# Edits to an antibody Fv directed at an HMA domain

Target, an HMA domain-containing protein from Pseudomonadota: MQTYKIDNMTCGHCAGAVQKAILSVDPQATIKVDLGNREVSVETVAGAGPIADALRAAGYESRAL

Starting antibody Fv: VH: EVQLVQSGGGLVKPGGSLRLSCAASGITLSDYEMSWVRQAPGKGLEWVSVIDTDGRTFYADSVKGRFTISRDNSKNTLYLQMNSLRAEDTAVYYCARAIYDNDYGYWLDYWGQGTLVTVSS VL: DIQMTQSPSSLSASVGDRVTITCRASQSISKWLNWYQQKPGKAPKLLIYAIDNLQSGVPSRFSGSGSETEFTLTISSLHPDDFATYYCQQNGGGTYDTFGQGTKVEIK

Computed backbone of the complex, before any changes:
């Protein structure tokens, strides 16, 4: 499970968009959002690179923690 | 009791402007994300815009640059300013309260009664 | 983008019948799938959020199920008050908030 910090994920609408972006890379991903900490934890067979690229393409810059 | 009471619709020519209002009672609007959803005659529902608790705004591509969502906390009222209106904007416009939960997602639990906007020559 | 397709587009049923409405997503989605009821001339009303959670005040004859790409709204025993159009919605924020086209339920 890889956790990403997403500083501009500050609202429910944003959290939904983030989850959809991750699912576009791996529809079988397990995703846990922590909106209060602006973090998302992802269990996936996809690499961290493709996940980060999808998040960036959706407007959500991320960094691995 | 939560109520969302809408006003401001009507008939307007293409290129014109209207401002829709959604006055809330029973809740403080600034505590919630608030959305506009529209329904063209005989058609389904289409999300239009949302304003979050921090005042950030988001728009559907079809309205971006023409519509502006805002709220006045002193009047507990949500607004949708619609400019450069087109025939395809003809719809009933609903305001709705959005709820987010980390485990259950995002849904619209209270809706206004709807306001008809007709854009016709 | 994700399309939500409902089936059937309309149906007729008698009071007391079990009614099933299906919503299919063009891509696998999370469990963030909601159902709304809309009567003619009225605003939509939330019935179910997150696949199978009933909103407060919604009768227990309504239930939801499904996963990945296929989701179902069931009315176990149709009442006259259930004559309406039903919409599914997947949640995705912005351009990803997609409603199904609706299913009209008519009482015979």
């Amino acid at each position: 499970m890889q956790t990403y910090k997403i500083d501009n994920m500050t609202c429910g609408h944003c959290a939904g968009a983030v989850q959809k972006a991750i699912l576009s890379v791996d529809p079988q991903a397990t995703i846990k959002v922590d909106l209060g900490n602006r973090e998302v934890s992802v269990e996936t067979v996809a690499g961290a690179g493709p996940i980060a690229d999808a998040l960036r393409a959706a407007g959500y810059e991320s960094r691995a923690l | 009791e939560v109520q969302l009471v809408q006003s401001g619709g009507g008939l307007v020519k293409p290129g014109g402007s209207l401002r829709l209002s959604c006055a809330a009672s029973g809740i403080t609007l600034s505590d919630y994300e608030m959305s506009w959803v529209r329904q063209a005659p005989g058609k389904g529902l289409e999300w239009v815009s949302v304003i979050d608790t921090d005042g950030r705004t988001f728009y559907a591509d079809s309205v971006k640059g023409r519509f502006t969502i805002s709220r006045d906390n002193s009047k507990n009222t949500l607004y949708l300013q619609m400019n450069s209106l087109r025939a395809e904007d003809t719809a009933v416009y609903y305001c709705a309260r959005a709820i987010y939960d980390n485990d259950y997602g995002y849904w619209l639990d209270y809706w206004g009664q709807g306001t008809l906007v007709t854009v016709s020559s | 983008d994700i399309q939500m397709t409902q089936s059937p587009s309309s149906l007729s049923a008698s009071v007391g019948d079990r009614v099933t409405i299906t919503c299919r997503a063009s891509q696998s989605i999370s469990k963030w799938l909601n159902w709304y009821q809309q009567k003619p001339g009225k605003a939509p009303k939330l019935l179910i959020y997150a696949i199978d959670n009933l909103q407060s005040g919604v009768p227990s004859r309504f239930s939801g199920s499904g996963s990945e790409t296929e989701f179902t709204l069931t009315i176990s025993s149709l009442h006259p008050d259930d004559f309406a159009t039903y919409y599914c919605q997947q949640n995705g924020g912005g351009t990803y908030d997609t409603f199904g086209q609706g299913t009209k339920v008519e009482i015979k």

The site centred on the loop carrying Thr10 and Cys11 and the helix running from Gly12 to Ser24, with Val33, Asp34 and Leu35 alongside. Binder residues are marked HC (heavy chain) or LC (light chain), and unmarked residues belong to the target. Numbering is sequential along each chain and follows no antibody scheme.

In the starting design, the HC surrounded Cys11, Gly12 and His13 and reached Val33 and Leu35 through CDR-H3, while the LC lay farther along the helix. All structures and outcomes were computed, and none was checked by experiment.

## Trial 1: HC D52L

Following HC D52L, the complex showed impaired predicted binding. HC Asp52, in CDR-H2, had packed against Cys11, and the leucine variant could not be placed reliably on the target. Although leucine generally suits a cysteine neighbour, it may have been too bulky here. The edit was dropped.

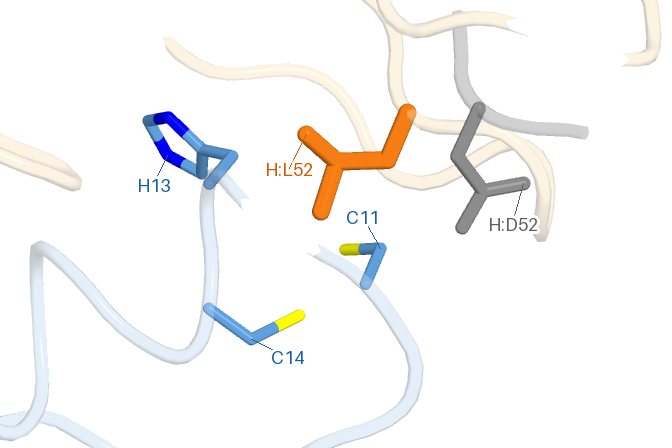
HC D52L near Cys11, His13 and Cys14, with the old side chain in gray, the new one in orange and target residues in blue. In every panel, a dashed line is a polar contact in that particular model; a bond that most other predictions lack is treated as absent in the text.

## Trial 2: LC S30G

Binding was evaluated for LC S30G, which was predicted to help. LC Ser30, in CDR-L1, had grazed Gln19 and Leu23, whereas glycine grazed only Leu23. Nearby, LC Trp32 gained packing against Ala15, so removing the side chain may have let the loop settle against the helix. This variant became the best design so far.

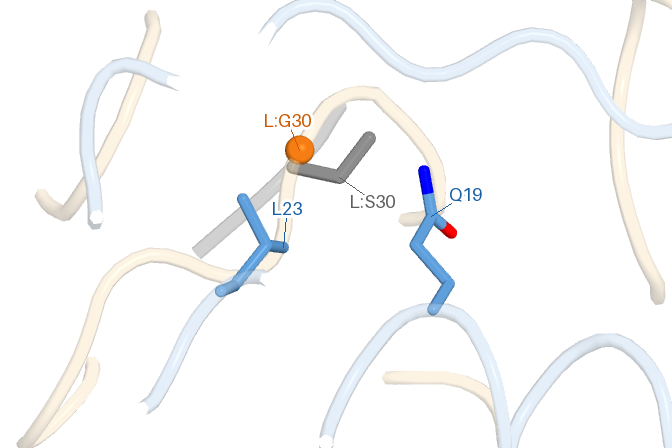
LC S30G with Gln19 and Leu23.

## Trial 3: HC N102Y

Consider HC N102Y, which greatly worsened predicted binding. In the best design so far, HC Asn102 of CDR-H3 had packed against Val33 and Asp34 and hydrogen-bonded to the Leu35 backbone. No dependable binding mode emerged with tyrosine, whose long ring probably could not reproduce that close polar fit. Asparagine was retained.

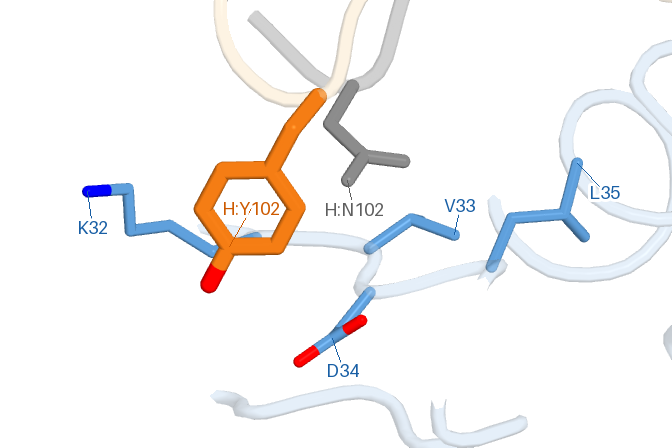
HC N102Y beside Val33, Asp34 and Leu35.

## Trial 4: HC E33T and HC Y106P

The variant with HC E33T and HC Y106P was predicted to bind far less strongly and was discarded. HC Glu33, in CDR-H1, had packed on Cys11 and hydrogen-bonded to the Gly12 backbone, while HC Tyr106, in CDR-H3, had rested on Gly12. The variant's placement was uncertain. Threonine may have been too short, or proline may have distorted the loop, but the effects were not separable.

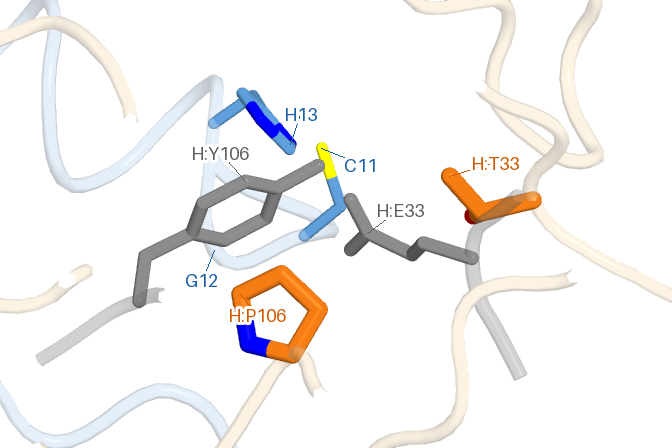
HC E33T and HC Y106P around Cys11, Gly12 and His13.

## Trial 5: HC Y106F and LC G30D

Following HC Y106F and LC G30D, predicted binding was severely impaired. The first edit removed the hydroxyl from the ring lying on Gly12. The second put a charge near hydrophobic Leu23 and reduced the flexibility of CDR-L1. No reliable complex was obtained, and either change could have been responsible. Neither was kept.

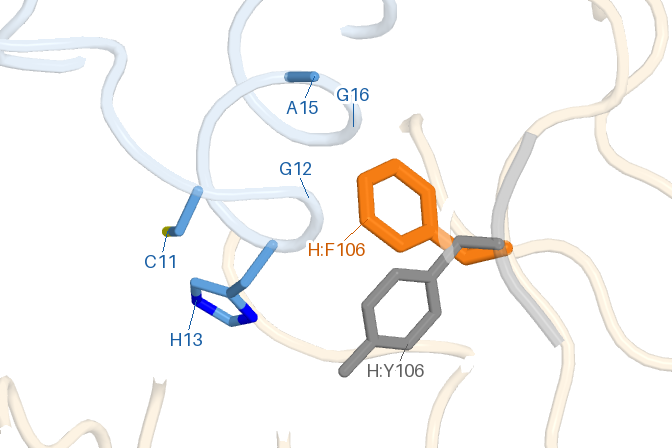
HC Y106F near Gly12 and His13, with the variant superimposed on the earlier design's pose.

## Trial 6: LC G92R

Binding was evaluated for LC G92R, which hurt it in the prediction. LC Gly92, in CDR-L3, had made only light contact with His13. Arginine packed against Leu23, but the packing of HC Arg56 on Thr10, LC Ile2 on Lys20 and LC Ser28 on Pro27 was lost. Such scattered losses suggested that the long side chain had shifted the whole Fv. Glycine was retained.

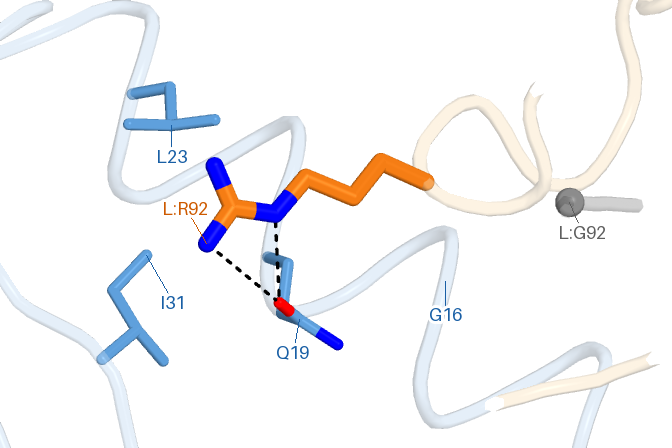
LC G92R with Gly16, Gln19 and Leu23, with the old binder superimposed on the new pose.

## Trial 7: HC R56M

Consider HC R56M, which worsened computed binding. HC Arg56, in CDR-H2, had both packed against Thr10 and hydrogen-bonded to it, whereas methionine only brushed that residue. A nonpolar side chain seemed a poor match for this polar loop, and the edit was rejected.

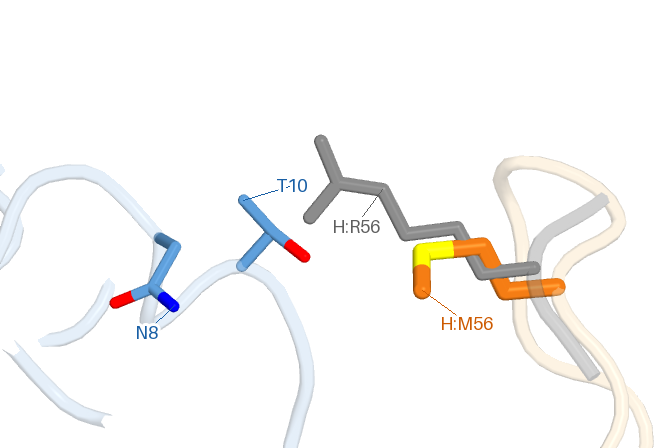
HC R56M beside Asn8 and Thr10.

## Trial 8: HC R56Y and HC Y100Q

The variant with HC R56Y and HC Y100Q was expected to bind much less strongly and was set aside. It replaced both the arginine bonded to Thr10 and the CDR-H3 ring that had covered Gly12, Ala15 and Leu35, and its position on the target was unresolved. Glutamine plausibly covered that nonpolar patch poorly, although neither edit was tested alone.

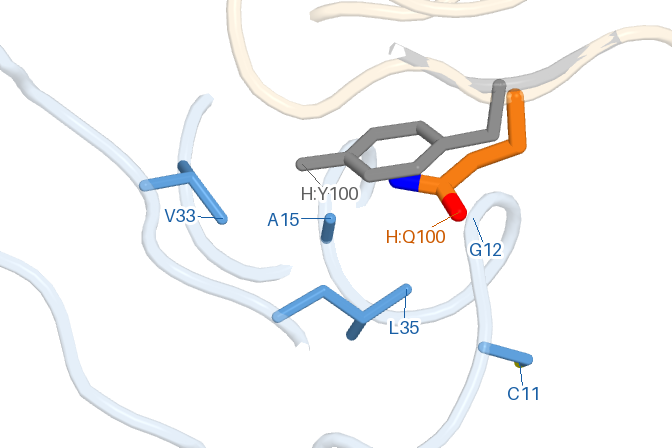
HC Y100Q near Gly12, Ala15 and Leu35, with the variant overlaid on the earlier design's pose.

## Trial 9: HC N102D and LC N91G

Following HC N102D and LC N91G, the complex showed improved predicted binding. Aspartate, similar in shape to asparagine, kept the Val33 packing and the hydrogen bond to the Leu35 backbone, despite bringing a like charge close to Asp34. In CDR-L3, LC Asn91 had skimmed Gly16 and Lys20, whereas LC Gly91 hydrogen-bonded to Lys20 through its backbone.

The backbones of LC Ile29 and LC Gly93 also gained hydrogen bonds to Gln19 and His13, respectively, and HC Tyr106 packed on His13. This suggested a closer fit along the helix, though neither edit could be credited alone. Both were carried forward.

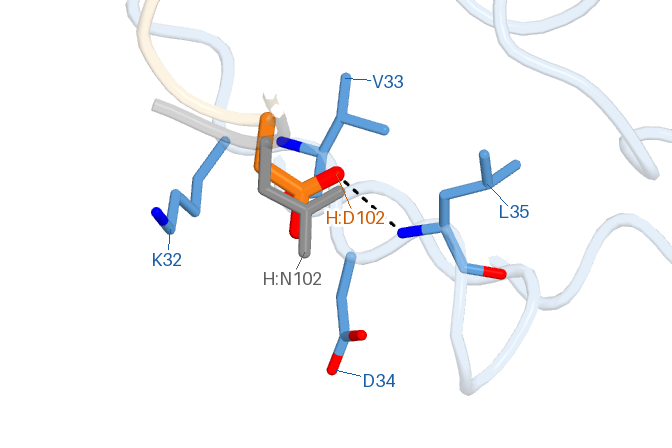
HC N102D beside Val33, Asp34 and Leu35.

## Trial 10: HC D102L and LC I29Y

Binding was evaluated for HC D102L with LC I29Y, which hurt it badly in the model and left no trustworthy binding mode. Leucine removed the repulsion from Asp34, but its side chain could not hydrogen-bond to Leu35. Tyrosine added bulk in CDR-L1, where the LC Ile29 backbone had bonded to Gln19. Either could have caused the decline, and both were dropped.

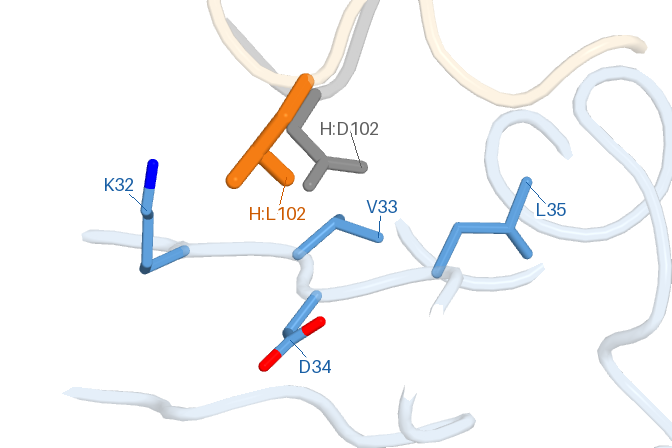
HC D102L near Val33, Asp34 and Leu35, with the variant placed on the earlier design's pose.

## Trial 11: HC Y106M and LC I29P

Consider HC Y106M with LC I29P, which left predicted binding about the same. Methionine packed on Gly12 and His13 as tyrosine had, so a ring appeared dispensable in this combination. Proline preserved the backbone hydrogen bond to Gln19, although LC Gly91 lost its bond to Lys20 and LC Gly93 its bond to the His13 backbone. The best design so far was unchanged.

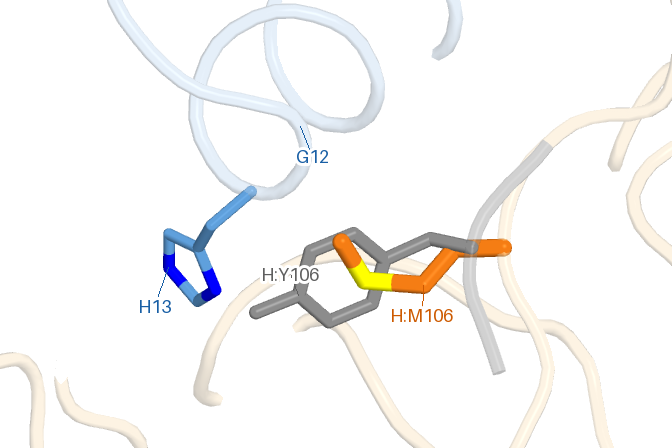
HC Y106M against Gly12 and His13.

## Trial 12: HC Y106H and LC G92E

The variant with HC Y106H and LC G92E was predicted to bind far more weakly. Histidine kept the packing on Gly12 but not on His13. The LC Gly92 backbone had bonded to Lys20, whereas that of glutamate bonded to the Gly16 backbone.

LC Asp1 gained a salt bridge to Lys20, and HC Asp102 packed on Asp34. However, LC Ile2, LC Ser28 and LC Ile29 lost their contacts with Lys20, Pro27 and Gln19, respectively. The partial resemblance to LC G92R suggested a displaced LC, without excluding a role for the histidine. Neither edit was kept.

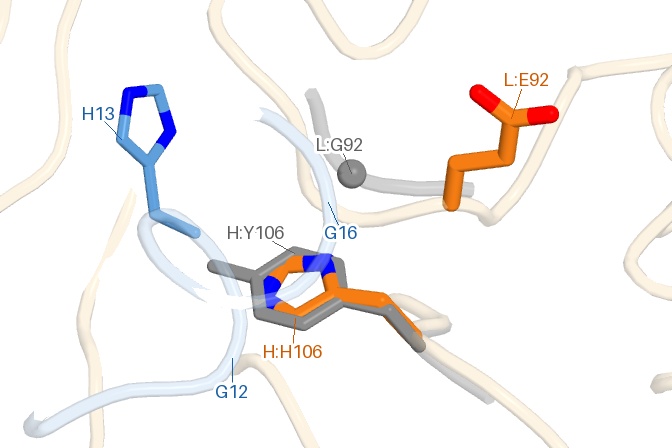
LC G92E and HC Y106H with Gly12, His13 and Gly16, with the old binder overlaid on the new pose.

## Trial 13: HC R56N

Following HC R56N, predicted binding was essentially unchanged. In the best design so far, HC Arg56 had hydrogen-bonded to the Asn8 backbone, while asparagine made only glancing contact with Thr10. Methionine had made similar contact yet fared worse in an earlier background, so polarity may have mattered more than any particular bond. Arginine stayed.

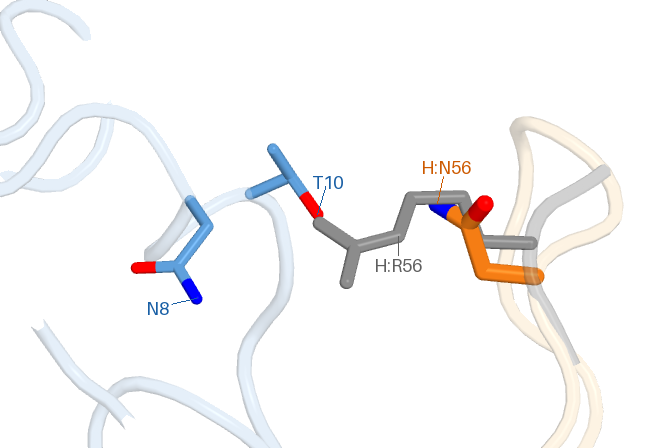
HC R56N beside Asn8 and Thr10.

## Trial 14: HC D102S

Binding was evaluated for HC D102S, which was predicted to hurt it greatly. Serine removed the charge near Asp34, yet the variant had no well-defined placement. It was probably too short to pack on Val33 while bonding to the Leu35 backbone, as asparagine and aspartate had done. Aspartate was retained.

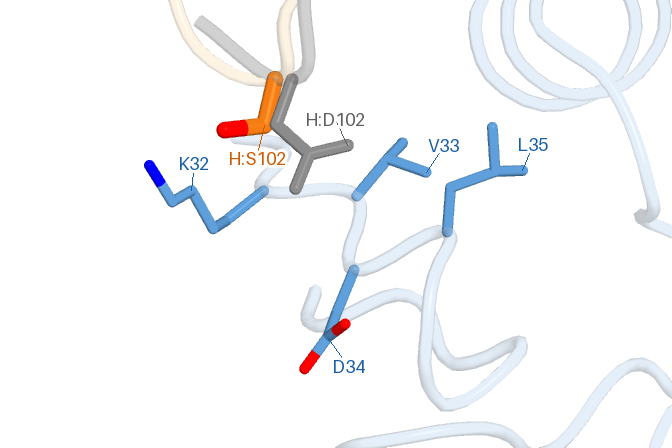
HC D102S beside Val33, Asp34 and Leu35.

## Trial 15: LC G93H

Consider LC G93H, which sharply worsened modelled binding. The backbone of LC Gly93, in CDR-L3, had hydrogen-bonded to His13. The new histidine instead packed on Gln19 and Lys20, and HC Asp102 gained packing on Asp34, but LC Gln90, LC Gly91 and LC Gly92 all lost hydrogen bonds to Lys20. The ring apparently disrupted the close approach of the loop to the helix. The edit was rejected.

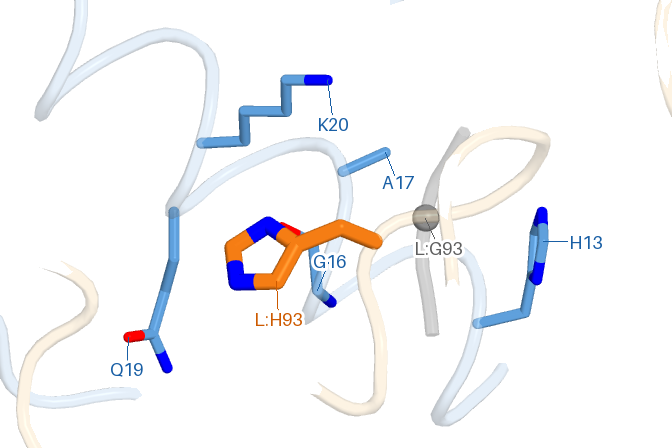
LC G93H with His13, Gln19 and Lys20.

## Trial 16: LC K31Y

The LC K31Y variant was predicted to bind more strongly and became the best design so far. At this CDR-L1 position, lysine and tyrosine alike made only marginal contact with Gln19. LC Ile29 gained packing on Lys20, while HC Asp102 lost its packing on Val33 and LC Trp32 lost a hydrogen bond to Gln19. These contacts did not clearly explain the gain.

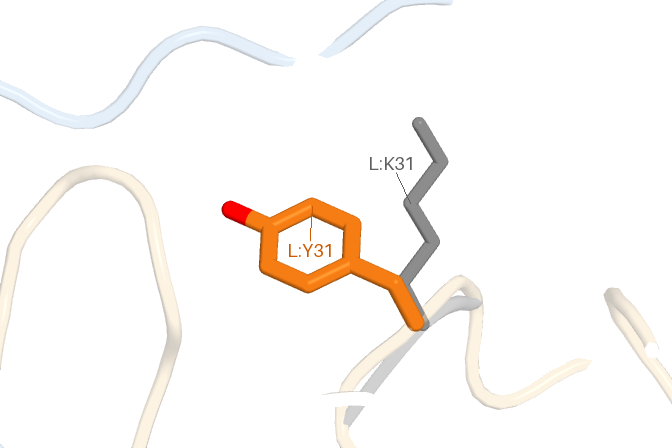
LC K31Y, with no target residue close enough to be drawn.

## Trial 17: HC D52A and LC T95S

Following HC D52A and LC T95S, the complex showed improved predicted binding, and both edits were kept. Alanine packed on Cys11 as aspartate had, while position 95 in CDR-L3 made no consistent target contact before or after. HC Asp54 gained a hydrogen bond to Thr10, and HC Asp102 regained its packing on Val33. Given the result with leucine, a small side chain may have suited the space beside Cys11, but an indirect contribution from LC T95S remained possible.

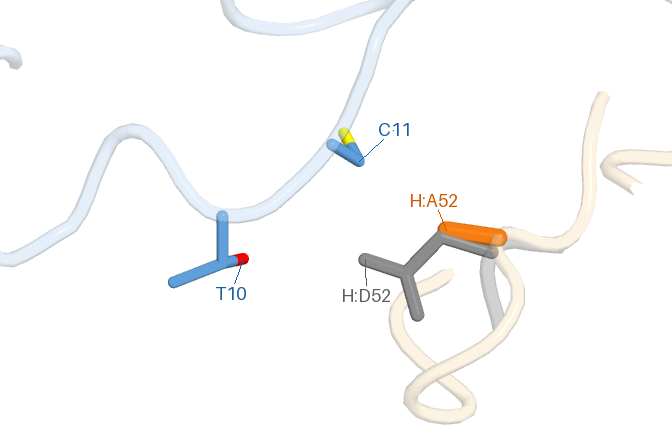
HC D52A beside Thr10 and Cys11.

## The resulting design

The best design overall came from trial 17 and carried HC D52A and N102D together with LC S30G, K31Y, N91G and T95S. Its interface was modelled with confidence, and its predicted binding was far better than that of the starting design.

Final sequence: VH: EVQLVQSGGGLVKPGGSLRLSCAASGITLSDYEMSWVRQAPGKGLEWVSVIATDGRTFYADSVKGRFTISRDNSKNTLYLQMNSLRAEDTAVYYCARAIYDDDYGYWLDYWGQGTLVTVSS VL: DIQMTQSPSSLSASVGDRVTITCRASQSIGYWLNWYQQKPGKAPKLLIYAIDNLQSGVPSRFSGSGSETEFTLTISSLHPDDFATYYCQQGGGGSYDTFGQGTKVEIK

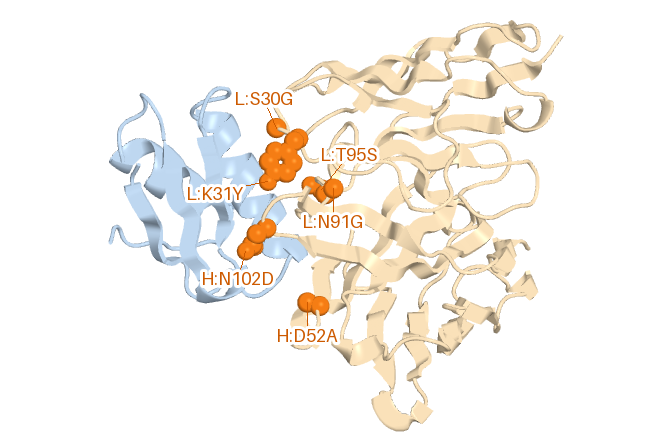
The whole final complex, with the target in pale blue, the binder in pale orange and side chains differing from the start as orange spheres.

## What the predictions favored

Around Cys11 to Cys14, the predictions favored close packing by HC Trp47, HC Val50, HC Phe58 and a small residue at HC 52, with HC Glu33 bonding to the Gly12 and His13 backbone. HC Tyr100 covered Gly12, Ala15 and Leu35, and tyrosine or methionine at HC 106 covered Gly12 and His13. Several of these residues were never varied alone, so their roles rested largely on modelled contacts.

The flanks favored polar side chains. HC Asp54 and HC Arg56 bonded to Thr10, although asparagine was tolerated at HC 56. HC 102 was best served by aspartate or asparagine, each able to meet Val33 and the Leu35 backbone.

Along the helix, the predictions favored glycine at LC 30 and LC 91 to 93, with the CDR-L3 backbone bonding to His13 and Lys20. LC Trp32 packed on Ala15, Gly16 and Gln19, and LC Tyr31 was preferred to lysine for unclear reasons. The changes to avoid were large side chains at LC 92 or 93, leucine at HC 52, methionine at HC 56, and departures from the size and polarity of aspartate or asparagine at HC 102.